Side-chain replacements in a minibinder against an AbiEi antitoxin domain protein

A tryptophan sat among alanine, leucine and proline side chains on our target, forming a hydrophobic patch near an acidic strand. That target was an AbiEi antitoxin C-terminal domain-containing protein from Microbacteriaceae, and its partner was a 73-residue minibinder.

The target sequence: MSPRLAPVLSVLDLPLAELCSARLDGEVYEVDACYSPVDELASPWLRAAALAAQVPSRLIAERSTAAWVHGAVRTPPRTHEYCVDSVARCHPPALRNVRIREVVLDERDTVVLAGLRVTTPLRTLCDIARTVADFTPAHEAACLGLLALPGVTDAAARQHLAASGALPDKRRALARLETLARRTPSSDRTDDGPAADPVSLR

The starting binder: SVKREKMRAAAEAIAEAIAEELRERNPDRDIEPVIYLIPYPDEDDPEINYAALIIISMDGEVVLRIFVRPKKN

In silico complex, binder last:
């Protein structure tokens, strides 16, 4: 039995109803719980609403934070990442446990979810591929999760990078995108295209 | 606001109880709860209600998500 399976089983055996009811007034509160990655309680809307309540509206969720908002990763980053539009010439707020950087943004690179400004899934993918110096397995997983979202494809990401003008590290981003395209087990299930007919013609 | 702090206290109590139980069952694992408070308006209430999203990770992986919301009355 794998050691990883034992910790999962200990979560499934938790007496959640008893733990919650002992600490909540059931006349006042309702509780919903989800144990499995396949049963999503939180939508992008809910994750965005949670963040929007914590930061000024001028901040734009990006990179790991945006990946989490969009559902590309299950775990929120330990340090949330935001940017501000450098054209707006805003002073970064003094917030604890967040990273804030100034960036050049096109209005088409952001969306608003539940009052939170967040980079589009496509811009988010390109930013992670481009701006991360030490590209870890966690960054790879985030990028693969973004590529699984509607409208996010390798071709679209390459086109976005090409259209973005003189951004630094485009070549690094393109190389990372190429590597991701070769190592995408989840993307293999839908878009292999028709295999060459095993037709005799060799 | 009073409603925000009540929801925070409730969410912290739940997260602490669950984390304590998980640590007891998994003494060598890193159990980390994170709580997000979310405005949860009710058209019938002039004060803003709050919900809480509790995310519990074990060794950096999410194992449990809990959403606490006020009952509508």
């Amino acid at each position: 039995m794998s050691p990883r399976l034992a910790p999962v089983l200990s979560v499934l055996d938790l007496p959640l109803a008893e733990l919650c009811s002992a600490r909540l007034d059931g006349e006042v509160y309702e509780v919903d719980a989800c144990y499995s990655p396949v049963d999503e309680l939180a939508s992008p809307w809910l994750r965005a609403a949670a963040l929007a309540a914590q930061v000024p509206s001028r901040l734009i969720a990006e990179r790991s934070t945006a990946a989490w908002v969009h559902g590309a990763v299950r775990t929120p980053p330990r340090t949330h990442e935001y940017c501000v539009d450098s054209v707006a010439r805003c002073h970064p707020p003094a917030l604890r446990n967040v990273r804030i950087r100034e960036v050049v943004l096109d209005e088409r690179d952001t969306v608003v979810l539940a009052g939170l400004r967040v980079t589009t899934p496509l811009r988010t993918l390109c930013d992670i591929a481009r701006t991360v110096a030490d590209f870890t397995p966690a960054h790879e997983a985030a990028c693969l999760g973004l590529l699984a979202l509607p409208g996010v494809t390798d071709a679209a990401a390459r086109q976005h990078l090409a259209a973005s003008g003189a951004l630094p590290d485009k070549r690094r981003a393109l190389a990372r995108l190429e590597t991701l395209a070769r190592r995408t087990p989840s993307s293999d299930r839908t878009d292999d295209g028709p295999a060459a007919d095993p037709v005799s013609l060799r | 606001s009073v409603k925000r702090e009540k929801m925070r206290a409730a969410a912290e109590a739940i997260a602490e109880a669950i984390a304590e139980e998980l640590r007891e069952r998994n003494p060598d694992r890193d159990i980390e709860p994170v709580i997000y408070l979310i405005p949860y308006p009710d058209e019938d209430d002039p004060e803003i209600n709050y919900a809480a999203l509790i995310i519990i990770s074990m060794d950096g992986e999410v194992v449990l998500r809990i959403f606490v919301r006020p009952k509508k009355n």

The binder met the target with a helix and three strands, the third pairing backbone to backbone with the acidic strand. Every structure and outcome here was computed, and none came from an assay. Each mutant was built on the parent sequence, meaning the best design up to that point.

Mutant 1. Val62→Ala shortened a side chain in the binder's third strand that had rested against target Thr75. Applied to the parent sequence, it was predicted to favor binding, and it was kept. Alanine still touched Thr75, and its backbone hydrogen-bonded to target Ser36 and Thr75. The smaller residue may have let the strand settle closer, outweighing polar contacts lost elsewhere.

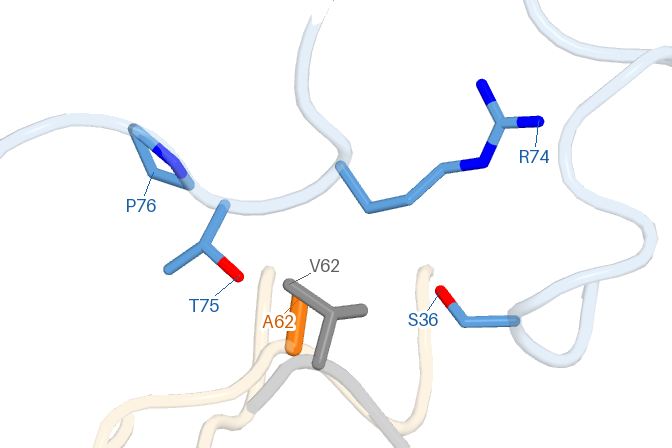
Val62→Ala near target Ser36 and Thr75, with the old side chain in gray, the new one in orange and target residues in blue. Each close-up shows one of several predicted models, with close polar atoms joined by dashes; the description keeps to bonds found in a majority of the models.

Mutant 2. Tyr36→Glu replaced a first-strand ring that lay against target Ala50, Leu51 and Trp68 and hydrogen-bonded to His80. The predicted affinity trailed that of the parent sequence, which stayed in place. The binder could no longer be positioned reliably, plausibly because a carboxylate is costly to bury in a hydrophobic patch.

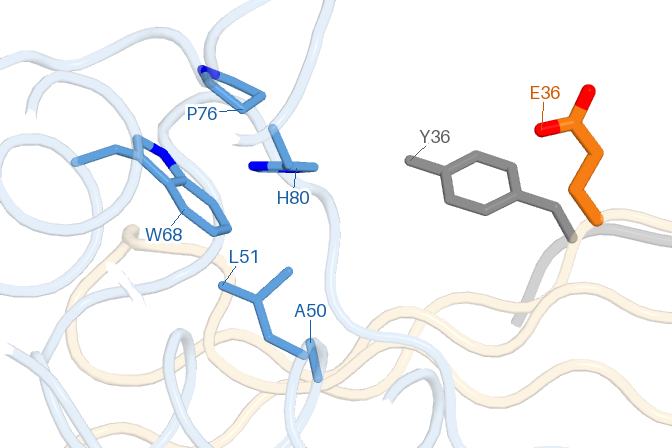
Tyr36→Glu with target Ala50, Leu51, Trp68 and His80.

Mutant 3. Ile18→Val/Arg65→Leu changed the helix and the third strand together. The isoleucine had touched target Leu16, while the arginine had paired with the backbone of target Cys34, formed a salt bridge to Asp39 and hydrogen-bonded to the Arg74 backbone. Modelled target engagement improved, and both replacements went forward. Valine retained the Leu16 contact, and leucine preserved the pairing while packing against target Cys34 and Ala42. Removing a positive charge near target Arg74 may have helped, but neither replacement was tested alone.

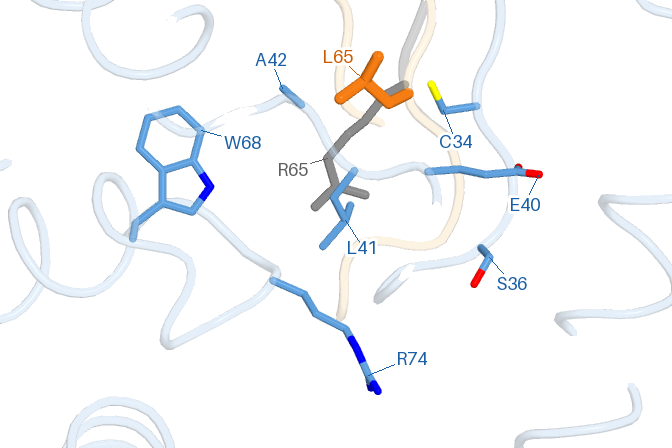
Arg65→Leu among target Cys34, Ala42 and Arg74.

Mutant 4. Ala17→Arg put a long, charged side chain where the binder's helix met target Arg23. Predicted affinity afterward was essentially unchanged, so alanine stayed. The arginine only grazed target Leu19 and Ala22, and salt bridges gained elsewhere may have offset the contacts lost.

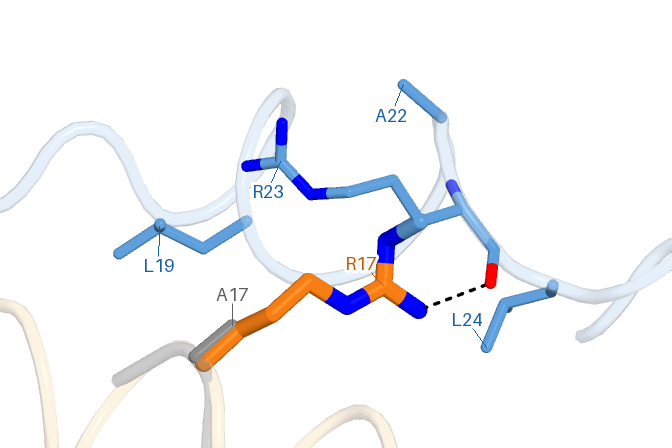
Arg replacing Ala at binder position 17, beside target Leu19, Ala22 and Arg23.

Mutant 5. Val68→Ile enlarged a third-strand residue lying against target Tyr29 and Val31. The model left the interface about as strong as before, and the replacement was not adopted. Isoleucine held those contacts and also reached target Leu24, suggesting room for extra bulk but little reward for it.

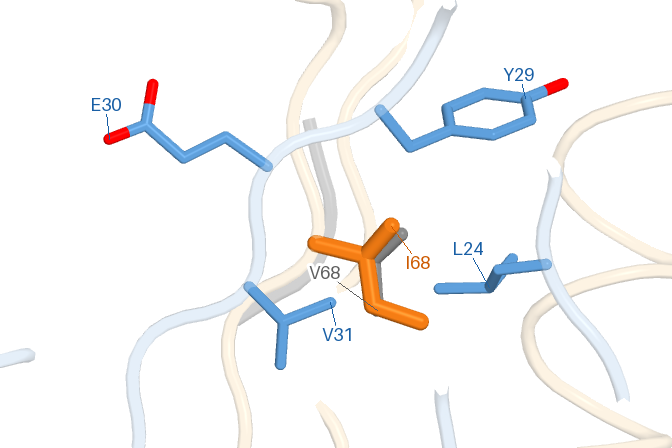
Val68→Ile with target Leu24, Tyr29 and Val31.

Mutant 6. Glu61→His/Arg69→Lys altered both ends of the third strand. The glutamate had formed a salt bridge with target Arg74; the arginine had paired with the backbone of target Glu30 and made salt bridges to Glu30 and Asp32. Applied to the parent sequence, the pair was predicted to disfavor binding strongly and was dropped. Histidine lost the bridge and merely brushed target Thr75, while lysine kept arginine's contacts. This did not readily explain so large a fall, since the same bridge had vanished harmlessly in mutants 4 and 5.

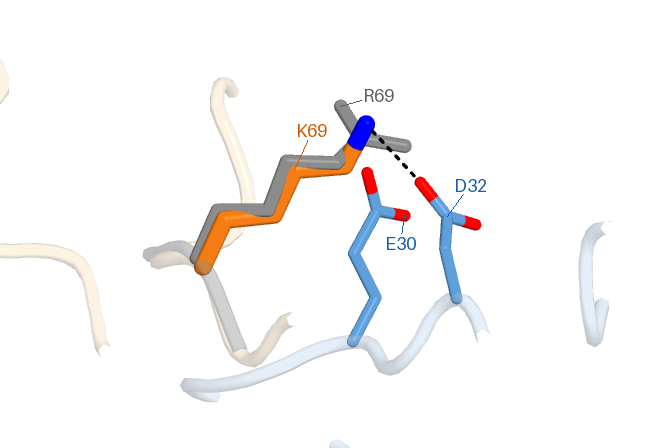
Arg69→Lys facing target Glu30 and Asp32.

Mutant 7. Glu61→Val/Leu64→Ala replaced that same glutamate and a third-strand leucine nestled among target Val11, Leu16 and Tyr35. The computed affinity fell far below that of the parent sequence, and neither was retained. Valine scarcely reached target Thr75, and alanine held on to Tyr35 alone. A hydrophobic gap was a likely cost, although the two effects could not be separated.

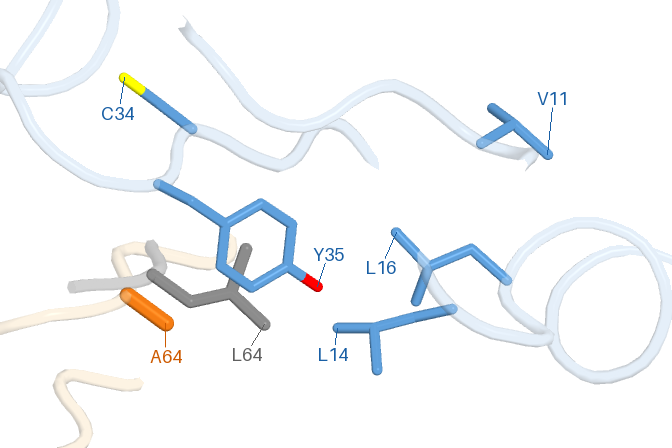
Leu64→Ala among target Val11, Leu16 and Tyr35.

Mutant 8. Ile14→Leu/Phe67→Pro changed a helix residue touching target Cys20 and Leu24, and a third-strand residue paired with the backbone of target Asp32. Predicted engagement was greatly reduced, and the parent sequence stood. No trustworthy bound arrangement emerged. Proline lacks the amide hydrogen used in strand pairing, which made it the likelier cause, though the leucine could have contributed.

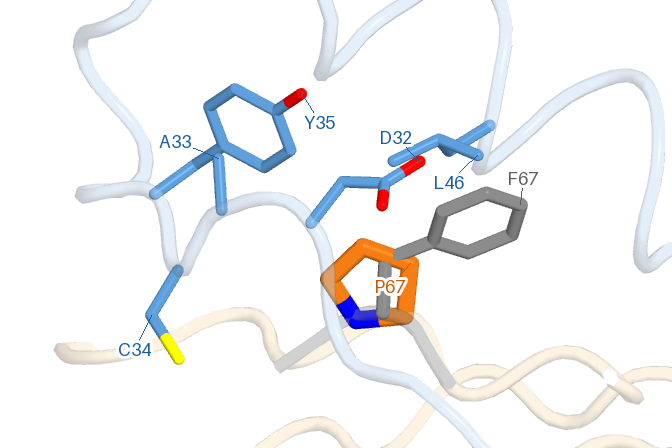
Phe67→Pro near target Asp32, Cys34 and Leu46.

Mutant 9. Ala62→Pro replaced the binder alanine that now touched target Arg74 and Thr75 and hydrogen-bonded to the latter through its backbone. Expected affinity dropped sharply, so alanine remained. The model found no dependable placement for the binder. Since both valine and alanine had been accommodated, proline's rigid ring and missing amide hydrogen probably disturbed the strand.

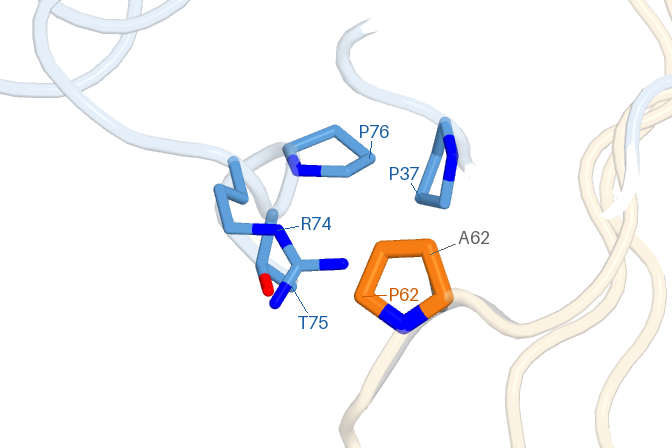
Ala62→Pro beside target Arg74, Thr75 and Pro76.

Mutant 10. Leu65→Ser removed the binder leucine that contacted target Cys34 and Ala42 and paired with the Cys34 backbone. The model said this strengthened the interface, and serine entered the parent sequence. Yet it only skimmed target Ala33 and Cys34, while elsewhere binder Arg29 met target Pro7. The contacts offered no clear explanation; perhaps this position suited a polar residue better than a hydrophobic one.

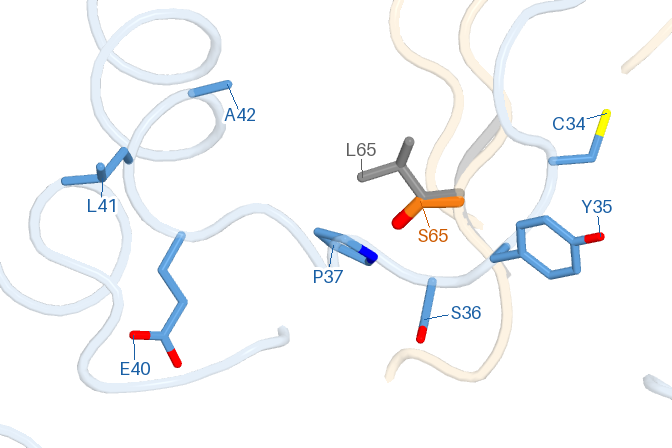
Leu65→Ser with target Cys34, Leu41 and Ala42.

Mutant 11. Asn26→Tyr/Ser65→Glu changed a binder loop residue hydrogen-bonded to target Ser10, along with that lightly engaged serine. Together they were predicted to favor binding, and both were carried forward. Tyrosine lay against Ser10 and hydrogen-bonded to its backbone. Glutamate restored the pairing with target Cys34, packed against Cys34 and Leu41, hydrogen-bonded to the Leu41 and Ala42 backbones, and formed a salt bridge with Arg47. A carboxylate seemed well matched to these surroundings, but the gain belonged to the pair.

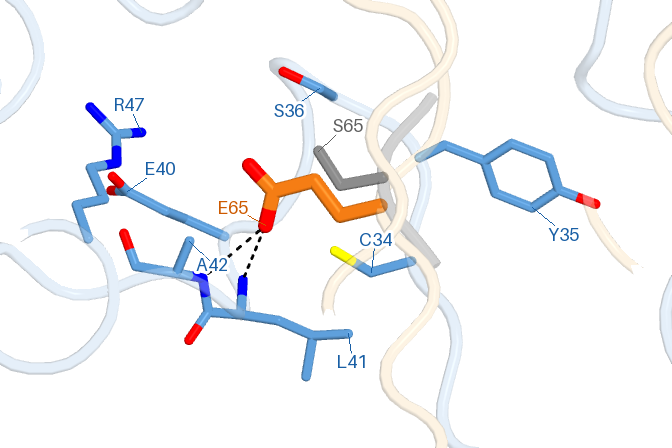
Ser65→Glu among target Cys34, Leu41, Ala42 and Arg47.

Mutant 12. Phe67→His/Lys71→Ala altered the third strand and the loop beyond it. The phenylalanine had paired with target Asp32 and touched Leu46; the lysine had stretched along target Glu27 through Glu30, hydrogen-bonding to the Gly26 and Val28 backbones. The predicted affinity lagged far behind that of the parent sequence, and the pair was discarded. Histidine preserved phenylalanine's contacts, whereas alanine merely touched Val28. Losing the lysine's reach may have mattered most, though a more polar ring beside Leu46 could also have hurt.

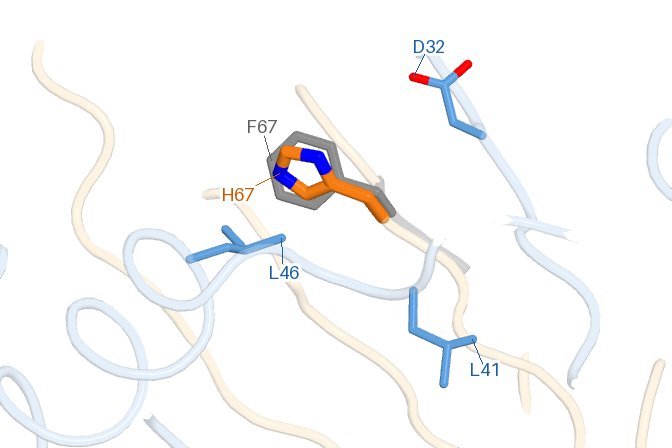
Phe67→His near target Asp32, Leu41 and Leu46.

Mutant 13. Glu32→Val took away a first-strand carboxylate that formed a salt bridge with target Arg78. The effect on modelled engagement was a large reduction, so glutamate stayed. The binder shifted, bringing valine against target Arg108 and pulling binder Tyr36 off the hydrophobic patch. The charge pair had probably helped to set the binder's orientation.

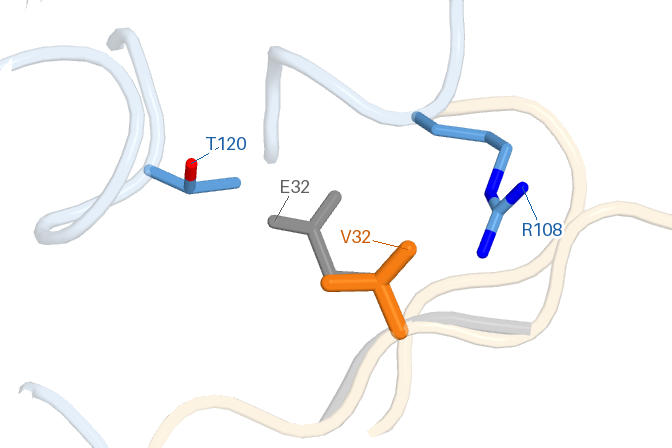
Glu32→Val near target Arg108 and Thr120, with the old binder laid onto the new pose.

Mutant 14. Tyr36→Gln/Ser57→Thr replaced the binder ring beside target Trp68 and His80, plus a second-strand serine in faint contact with target Thr75. Computed affinity afterward was much lower, and neither was kept. The binder's position became uncertain. As with glutamate in mutant 2, a flexible polar side chain seemed a poor substitute for the ring, although threonine's share was unknown.

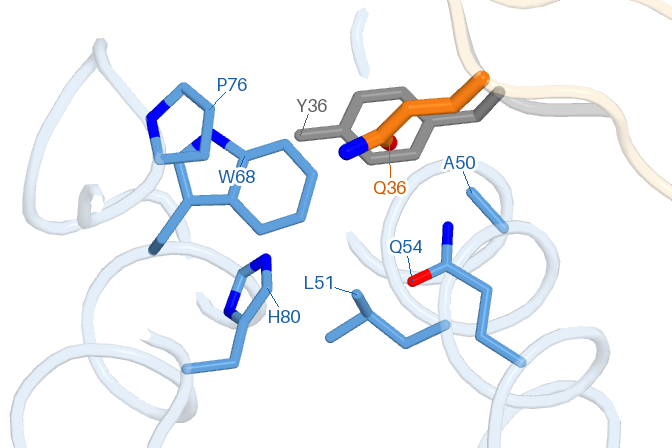
Tyr36→Gln with target Ala50, Leu51, Trp68 and His80.

Mutant 15. Glu32→Arg reversed the binder charge that paired with target Arg78. The model said this greatly weakened the interface, and the parent sequence was retained. The new arginine sat close to Arg78, presumably turning attraction into repulsion. Taken with the valine result, this pointed to a preference for negative charge here.

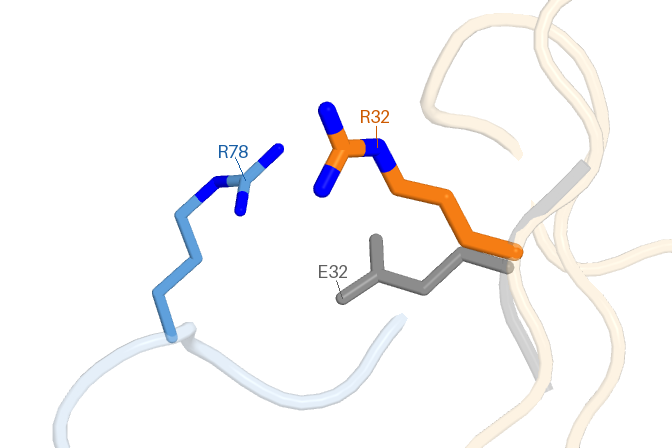
Glu32→Arg beside target Arg78.

The best design overall was mutant 11, which differed from the start by Ile18→Val/Asn26→Tyr/Val62→Ala/Arg65→Glu. Its predicted binding was far better than the starting binder's, and its interface was modelled with confidence.

Its sequence: SVKREKMRAAAEAIAEAVAEELRERYPDRDIEPVIYLIPYPDEDDPEINYAALIIISMDGEAVLEIFVRPKKN

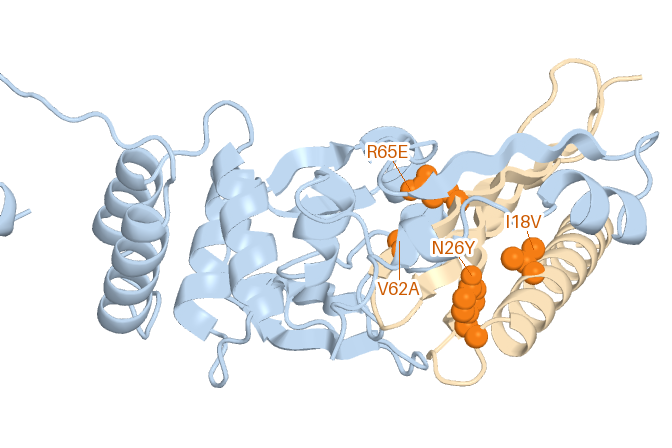
The whole final complex, with the target in pale blue, the binder in pale orange and side chains that differ from the start as orange spheres.

So what did this target want from a binder? The predictions favored a strand paired along target Glu30 through Ser36, with a small alanine at binder position 62 and a polar residue at 65, where the best design's glutamate reached target Arg47. On the binder's first strand, they favored Tyr36 against the patch around target Trp68, and an acidic residue at 32 facing target Arg78.

Less directly, because the evidence came from paired replacements, they supported keeping the binder's hydrophobic Leu64 and Phe67 and its charged Glu61, Arg69 and Lys71. Extra bulk at binder positions 17 and 68 brought no predicted benefit. What the predictions disfavored was proline in the pairing strand, a flexible polar residue in place of the binder's ring at 36, and removal or reversal of its charge at 32.